# Tuning a minibinder against a peptidase M15C domain-containing protein

The target was a peptidase M15C domain-containing protein: MSGLVAEQAAFLIDVSRLIQFATAEGWVITGGELWRSPEQQEIYYKSGRSKTMNSNHLRRCAIDLNFFWNGKLVWDKELIRTVGEYWESLGPKNRWGGNFKDFVDVPHFERRSSF

The starting design was a 75-residue minibinder: QSLEEAKEEMMAAYREALEKARRRAAGEDDDEEEYAALLLRYLRKNAAFRKQILAEGGTDDEFISFSTNFDRSAQ

The two are predicted to dock like this:
């Protein structure tokens, strides 16, 4: 199994744990982007929606999630922080976008890899 | 704080946040600041409950099982 496939598989297992944890807290979750094409990444980069051309979405090692509480979409970093901290507790490669220093991205969850 | 105390505090905070959310959905309440505060309070109590489970040798599976079943029974 290739190293990239192993990273993608490990990421997806952690996503399943994240979903169960957040559901246990009372969130209703829907998925956003998992994979993003290089063409879409360039559009996001040129428009300022992304700060890199090397997003983990390009390698299927990032996912955006929508968090609903009792029917209402929530973007508040502090309300989602327990989910973000749980994600980061699953392994040293896991980063929650709410903790990004330069461009906070609350719905974003990723596994960093050397690929 | 004992595990039972952490559990009871978390459950009470959940019920308060849920009641507020239900009144807001019915158009009977529009205090957004209070709602955000109640929700944050619950989430912090839930995190404390999880931490106590882990401190006593429990697992995240135990936390998820209880919190999922409690949430369902609180409906």
């Amino acid at each position: 199994m290739s190293g990239l496939v192993a990273e993608q598989a490990a990421f997806l297992i952690d996503v399943s744990r994240l979903i169960q944890f957040a559901t246990a807290e009372g969130w209703v979750i829907t998925g956003g982007e998992l994979w993003r094409s290089p063409e879409q990444q360039e559009i996001y980069y040129k428009s300022g929606r992304s700060k890199t051309m090397n997003s983990n979405h390009l390698r299927r090692c990032a996912i955006d999630l929508n968090f609903f509480w009792n029917g209402k979409l929530v973007w508040d970093k502090e309300l989602i922080r327990t989910v973000g901290e749980y994600w980061e507790s699953l392994g040293p490669k896991n980063r929650w976008g709410g903790n990004f220093k330069d461009f906070v991205d609350v719905p974003h969850f990723e596994r960093r890899s050397s690929f | 704080q004992s595990l039972e105390e952490a559990k009871e505090e978390m459950m009470a905070a959940y019920r308060e946040a849920l009641e507020k959310a239900r009144r807001r959905a019915a158009g009977e309440d529009d205090d957004e600041e209070e709602y955000a505060a109640l929700l944050l309070r619950y989430l912090r109590k839930n995190a404390a409950f999880r931490k106590q489970i882990l401190a006593e040798g429990g697992t995240d599976d135990e936390f998820i099982s209880f919190s999922t079943n409690f949430d369902r029974s609180a409906q």

All structures and binding outcomes here are predictions, with no experimental measurement behind them.

The binder's three helices covered a site built from target helices and loops. Helix 1 lay against the target loop bearing Trp69, Asn70 and Lys72. Helix 2 ran from that loop across the target's Glu78, Leu79 and Glu25 to Phe21 and Tyr86, while helix 3 rested on its Gln20, Phe21 and Ala24. Each trial mutated the working design, meaning the best so far, and was compared with it.

## 1. Arg50→Pro and Ser67→Ala

Together, Arg50→Pro and Ser67→Ala underperformed the starting design by a wide margin in silico. Arg50 in helix 2 had packed against the target's Phe21 and Tyr86, and Ser67 in helix 3 against its Ala24. The variant could not be placed reliably on the target. Proline tends to break helices, which makes it a suspect, but this trial could not separate the two mutations.

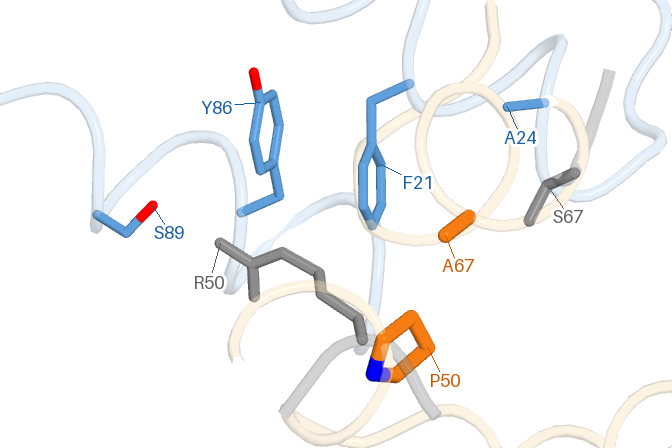
Arg50→Pro and Ser67→Ala laid onto the earlier pose, with old side chains gray, new ones orange, and target Phe21, Ala24 and Tyr86 blue. In every panel, a dashed line is a polar contact in that particular model; the text goes by what most predictions agree on, which may be fewer bonds.

## 2. Ala36→Lys

Ala36→Lys outperformed the starting design in silico and was carried forward. This helix 2 alanine had only grazed the target's Leu79. Lysine packed against that leucine and formed a salt bridge with the target's Asp76. Its hydrocarbon stem and positive tip probably suited a spot where greasy and acidic groups adjoin, outweighing packing lost elsewhere on target Asn70 and Trp27.

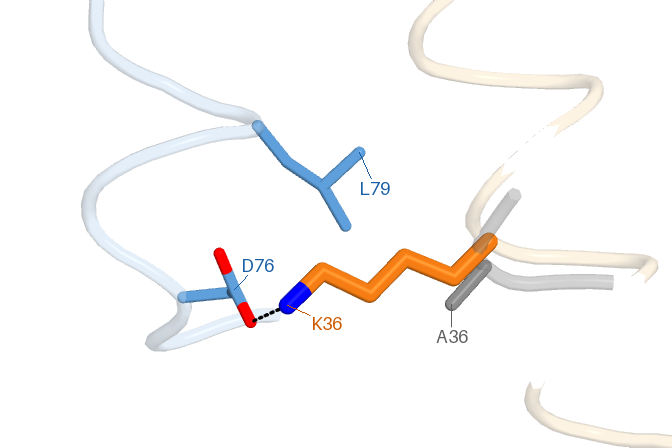
Ala36→Lys beside target Asp76 and Leu79.

## 3. Arg50→Lys

With Arg50→Lys, the binder heavily underperformed the working design in silico. Arginine had rested on the target's Phe21 and Tyr86, whereas lysine yielded no dependable binding mode. Positive charge alone was evidently insufficient, perhaps because arginine's flat guanidinium group lies against aromatic rings better than an amine does.

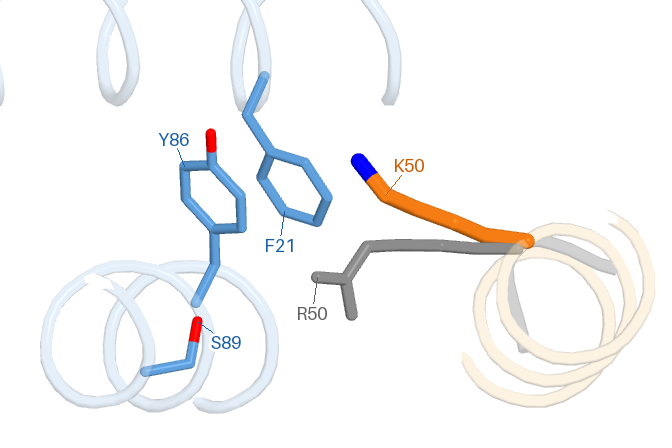
Arg50→Lys laid onto the earlier pose, near target Phe21, Tyr86 and Ser89.

## 4. Tyr42→Met and Leu43→Tyr

The pair Tyr42→Met and Leu43→Tyr underperformed severely in silico. In helix 2, Tyr42 had hydrogen-bonded to the backbone of target Glu25 and packed against Glu25 and Trp69, while Leu43 had touched the target's Glu25 and Leu79. The variant's placement was too uncertain to interpret. Either losing the hydrogen bond or crowding the leucine's space could have been responsible.

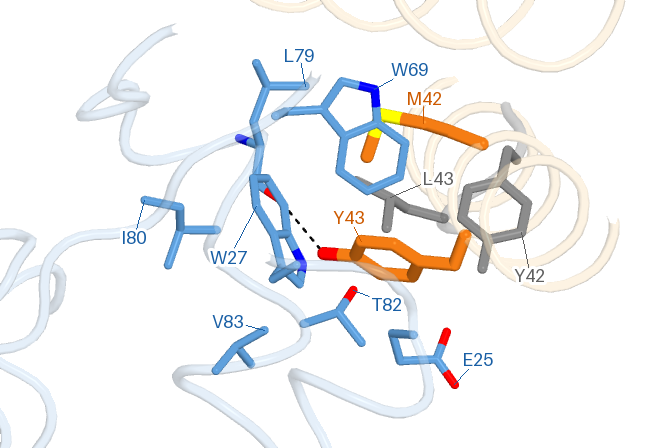
Tyr42→Met and Leu43→Tyr among target Glu25, Trp27, Trp69 and Leu79.

## 5. Leu39→Phe

Leu39→Phe underperformed in silico and was dropped. Leucine, in helix 2, had packed against the target's Trp69 and Leu79. Phenylalanine kept both partners and added target Trp27, so the contacts alone did not explain the decline. A rigid ring may have fitted this space less comfortably.

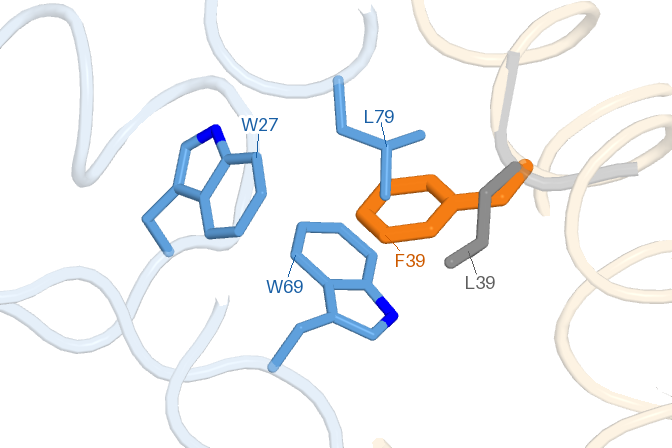
Leu39→Phe with target Trp27, Trp69 and Leu79.

## 6. Leu39→Tyr

At the same position, Leu39→Tyr also underperformed the working design in silico. Tyrosine touched the target's Trp27 and Trp69 but gave up Leu79. Nearby, the binder's Tyr42 lost its packing on Trp69, while its Tyr35 settled against Trp69 and Asn70. These shifts again suggested that a ring was awkward to accommodate, and leucine stayed.

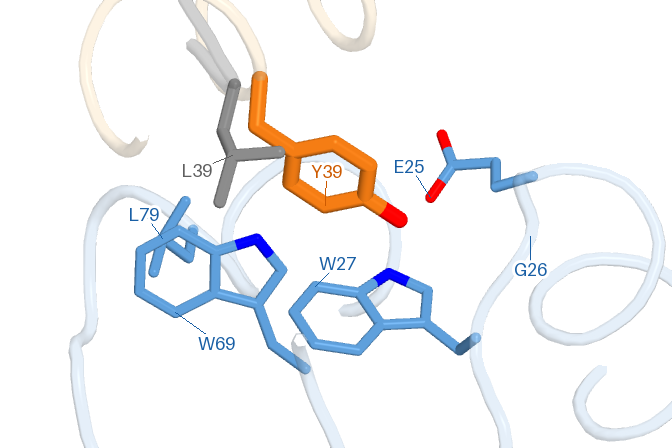
Leu39→Tyr near target Trp27, Trp69 and Leu79.

## 7. Tyr35→Glu

Tyr35→Glu outperformed the working design in silico and joined Lys36. By this stage, the helix 2 tyrosine had only brushed the target's Trp69 and Asn70. Glutamate instead formed a salt bridge with target Lys72. The binder's Ala21 also gained packing and a backbone hydrogen bond with Asn70, and its Leu43 regained target Trp27. Charge pairing may have helped seat the binder against the loop.

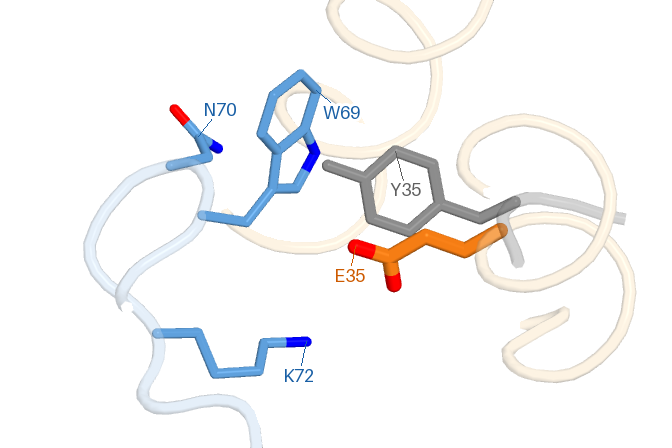
Tyr35→Glu beside target Trp69, Asn70 and Lys72.

## 8. Tyr42→Lys

The Tyr42→Lys variant greatly underperformed in silico. The mutation removed the ring that had packed on the target's Glu25 and Trp69, along with the hydroxyl suited to bonding Glu25's backbone, and no trustworthy complex emerged. Offering a positive charge to a nearby glutamate apparently could not replace those interactions.

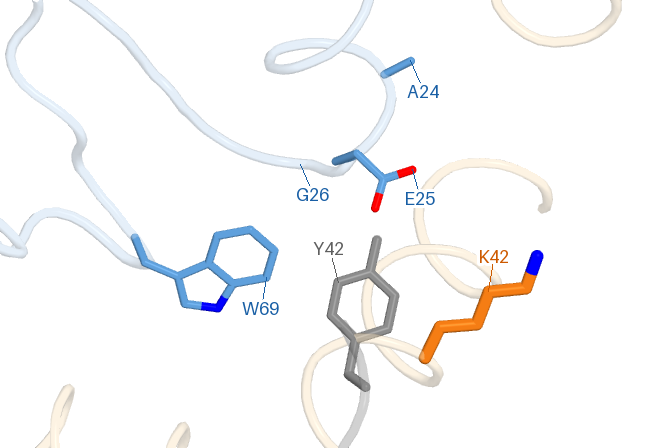
Tyr42→Lys with target Glu25, Gly26 and Trp69.

## 9. Asp60→Met and Arg72→His

Combining Asp60→Met with Arg72→His gave a variant that outperformed the working design in silico, and both helix 3 mutations were kept. Asp60 had skimmed the target's Tyr86, and methionine lightly touched Phe21 as well. Arg72 had hydrogen-bonded to the backbone of target Ala24, whereas histidine only grazed Thr23. Elsewhere, the binder's Ala21, Asn46 and Phe63 gained packing on target Trp69, Glu25 and Ala24, respectively. This trial alone could not apportion the credit.

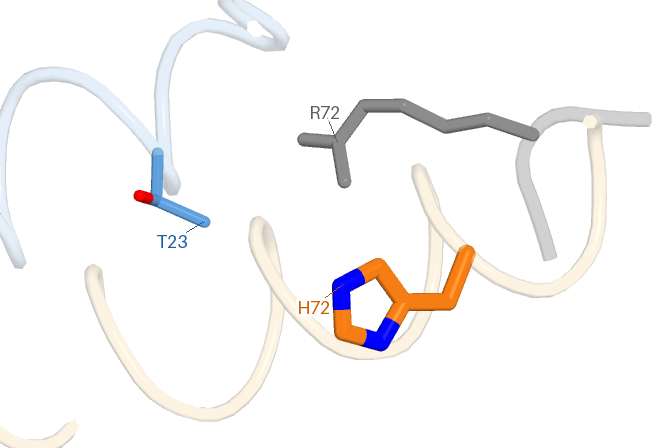
Arg72→His near target Thr23, with the old binder laid onto the new pose.

## 10. Met60→Asp

The reversal Met60→Asp underperformed in silico, so methionine remained. Aspartate made only glancing contact with the target's Tyr86, and the packing just gained by the binder's Ala21, Asn46 and Phe63 disappeared. Restored contacts from Glu35 to target Lys72 and from Ile64 to target Phe21 did not compensate. Because His72 was unchanged, this comparison isolated a benefit from methionine, plausibly because a nonpolar chain suits the aromatic patch better than a carboxylate.

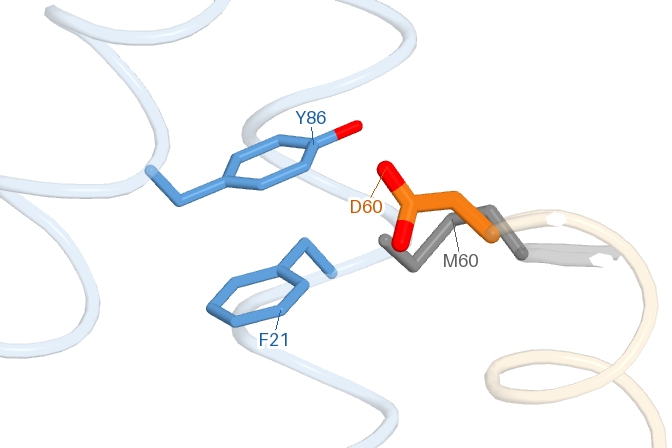
Met60→Asp beside target Phe21 and Tyr86.

## 11. Asp71→Val

Asp71→Val outperformed the working design in silico and was retained. The helix 3 aspartate had both packed against target Gly26 and hydrogen-bonded to its backbone. Valine kept only the packing. Meanwhile, the binder's Ser67 gained a hydrogen bond to the backbone of target Ala24 and its Ala17 reached Trp69, although contacts from Leu18 to target Asn70 and from Asn46 to target Glu25 lapsed. Burying valine may have cost less than stripping water from a charged group.

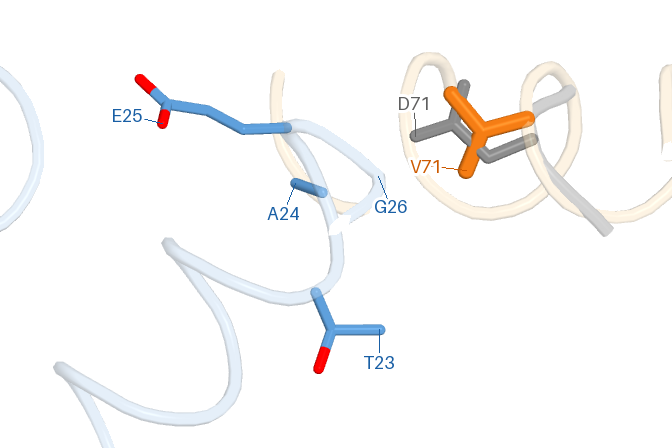
Asp71→Val alongside target Thr23, Ala24, Glu25 and Gly26.

## 12. Lys36→Ala and Leu39→Asp

Lys36→Ala with Leu39→Asp underperformed drastically in silico. Lys36 had formed salt bridges with the target's Asp76 and Glu78, and Leu39 had packed on its Trp69 and Leu79. Neither replacement held a stable contact, the binder shifted, and its Ala17, Leu18 and Ala21 came away from Trp69. Removing a positive charge and adding a negative one probably suited this acidic, partly greasy surface poorly, though each mutation's share was unresolved.

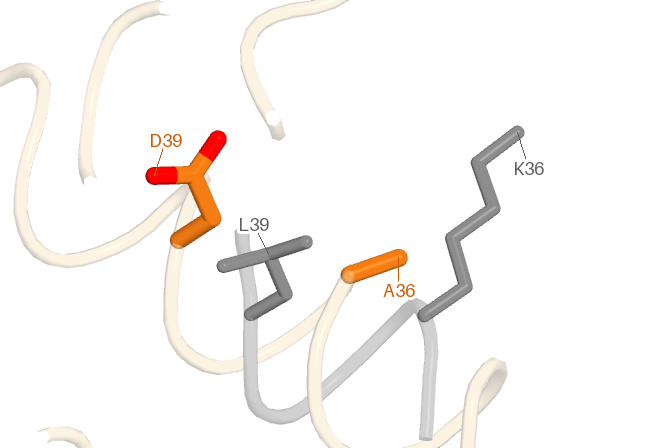
Lys36→Ala and Leu39→Asp, with the old binder laid onto the new pose.

## 13. Leu40→Phe

Leu40→Phe roughly matched the working design in silico and was not adopted. Both side chains reached from helix 2 to the target's Glu78 and Leu79. The larger ring found no new partner, and the binder's Lys36 lost its salt bridge to Glu78 without an evident net penalty.

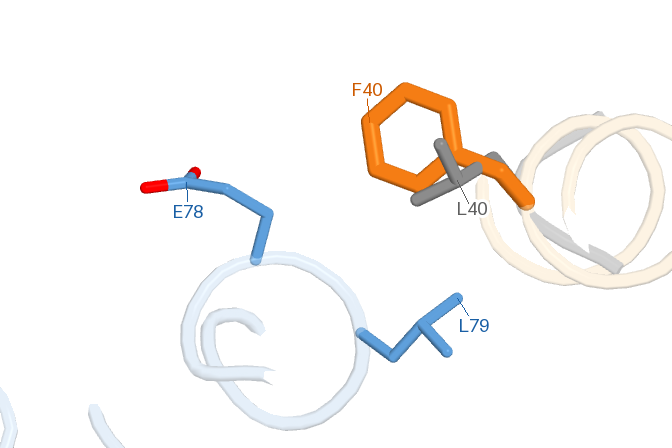
Leu40→Phe against target Glu78 and Leu79.

## 14. Tyr14→Val and Leu39→Met

Tyr14→Val plus Leu39→Met made little difference in silico, and neither was kept. In helix 1, valine still touched the target's Trp69, as tyrosine had. Methionine preserved leucine's contacts with target Trp69 and Leu79 and added Trp27. The binder's Tyr42 and His72 gained contacts, while its Ala17 and Ala21 lost Trp69. Unless the mutations offset each other, touching Trp27 was probably not what had penalized the rings at position 39.

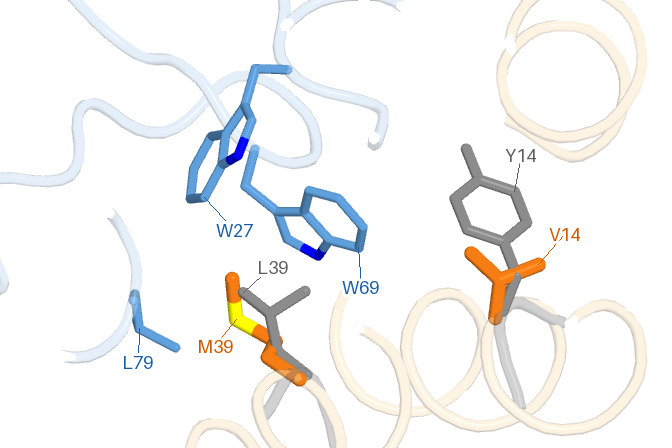
Tyr14→Val and Leu39→Met with target Trp27, Trp69 and Leu79.

## 15. Ile64→Leu

After Ile64→Leu, performance in silico was about the same, and isoleucine stayed. It had packed from helix 3 against the target's Gln20 and Ala24, whereas leucine reached only Gln20. The Ala24 contact seemed dispensable, perhaps because the binder's Phe63 and Ser67 also covered that residue.

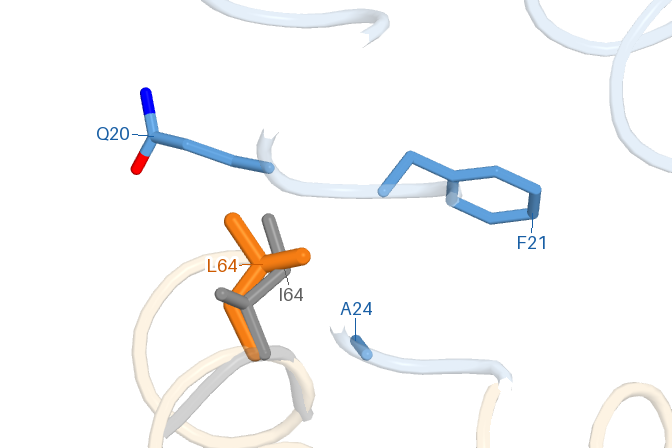
Ile64→Leu near target Gln20, Phe21 and Ala24.

## 16. Ala25→Leu and Ser67→Tyr

A variant carrying Ala25→Leu and Ser67→Tyr underperformed by a large margin in silico. In helix 1, leucine packed on target Asn70, which alanine had scarcely reached. Tyrosine exchanged serine's hydrogen bond to the backbone of target Ala24 for one to Thr23, and spread over Thr23, Ala24 and Gly26. The binder's Arg24 gained contacts with the Trp69 loop, but its Ala17 and Ala21 lost Trp69, and Ala21 lost its hydrogen bond to Asn70. Added bulk at either position may have disturbed a close fit.

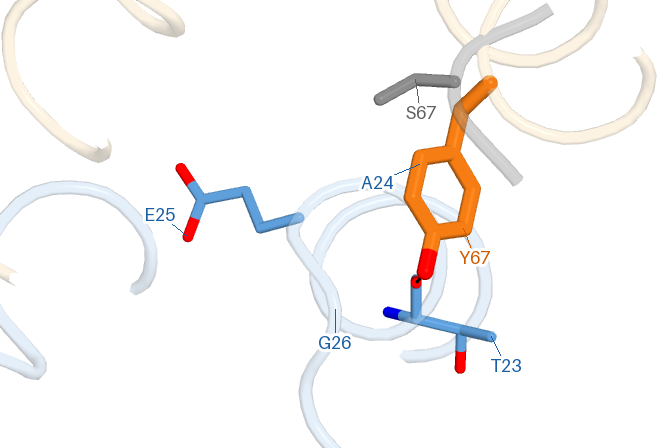
Ser67→Tyr beside target Thr23, Ala24, Glu25 and Gly26.

## 17. Thr68→His

Thr68→His came out about level with the working design in silico and was left behind. Threonine, in helix 3, had made only faint contact with the target's Gln20, Thr23 and Ala24. Histidine packed on the latter two, but the binder's Phe63 lost Ala24 and its Lys36 lost the bridge to target Glu78. Gains and losses may have cancelled.

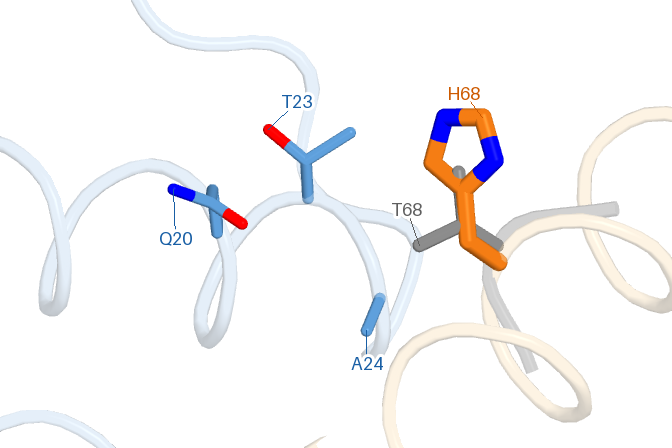
Thr68→His with target Gln20, Thr23 and Ala24.

## 18. Arg22→Gly

Arg22→Gly left performance essentially unchanged in silico and was not carried forward. The helix 1 arginine had merely brushed target Asn70, and glycine made no lasting contact. This side chain seemed to contribute little to predicted binding.

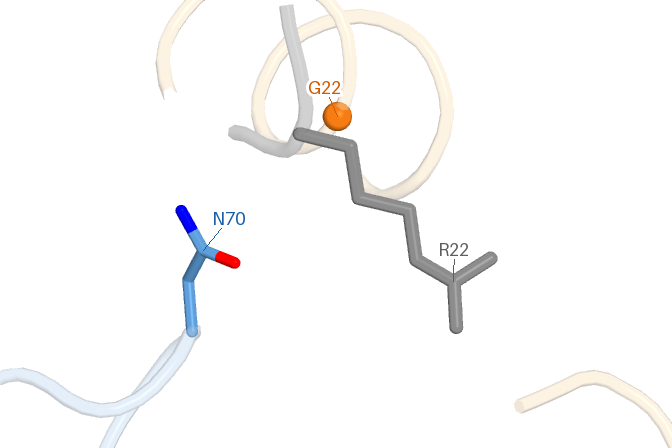
Arg22→Gly near target Asn70.

## 19. Leu39→Gln

Leu39→Gln performed about as well as the working design in silico, and leucine was retained. Glutamine packed against the same target residues, Trp69 and Leu79. The binder's Ala17, Leu18 and Ala21 lost Trp69, while its Leu18, Tyr42 and Asn46 picked up target Asn70, Trp69 and Glu25, respectively. Tolerance of a neutral polar chain suggested that size and shape mattered more here than strict hydrophobicity.

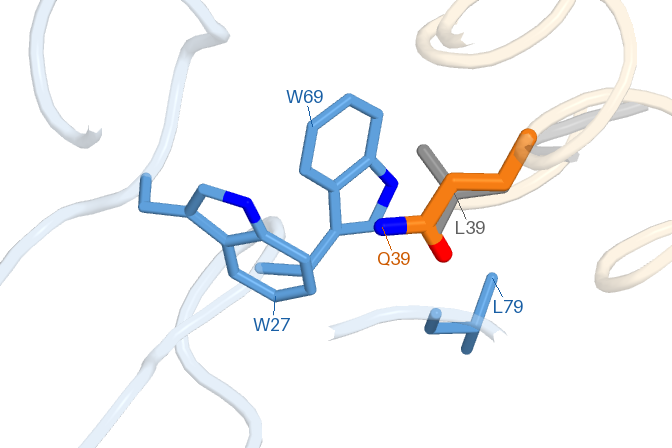
Leu39→Gln among target Trp27, Trp69 and Leu79.

## The final design

The best design overall came from trial 11 and far outperformed the start in silico, with a confidently predicted interface. It carried Tyr35→Glu, Ala36→Lys, Asp60→Met, Asp71→Val and Arg72→His.

Its sequence was: QSLEEAKEEMMAAYREALEKARRRAAGEDDDEEEEKALLLRYLRKNAAFRKQILAEGGTMDEFISFSTNFVHSAQ

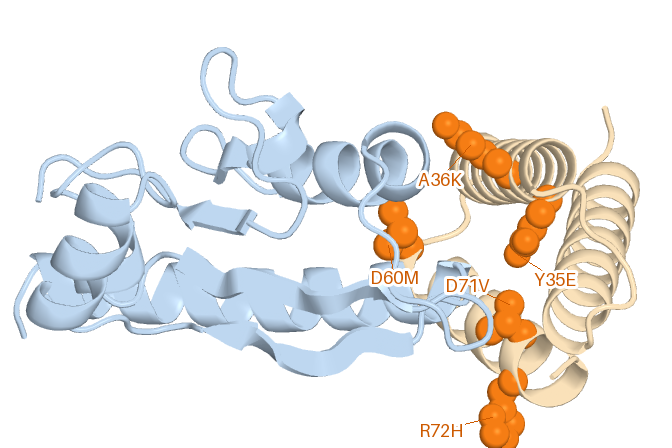
The final complex, with the target pale blue, the binder pale orange, and side chains that differ from the start as orange spheres.

## What this target wants from a binder

Along helix 2, the predictions favored lysine at 36, facing the target's Asp76, Glu78 and Leu79, tyrosine at 42 for the backbone of target Glu25, and arginine at 50 against target Phe21. Position 39 suited an uncharged, nonaromatic chain of about leucine's size. Glutamate was preferred to tyrosine at 35, although its salt bridge did not persist in the final model.

On helix 3, they favored nonpolar residues over aspartate, with methionine at 60 by the target's Phe21 and Tyr86 and valine at 71 over its Gly26. The mutations tried at binder positions 22, 40, 64 and 68 were tolerated without benefit.

The predictions argued against aromatic rings at 39 and lysine at 42 or 50. Paired mutations also cast suspicion on proline at 50, aspartate at 39, methionine at 42, and extra bulk at 25, 43 or 67. Additional contacts alone did not ensure better predicted binding.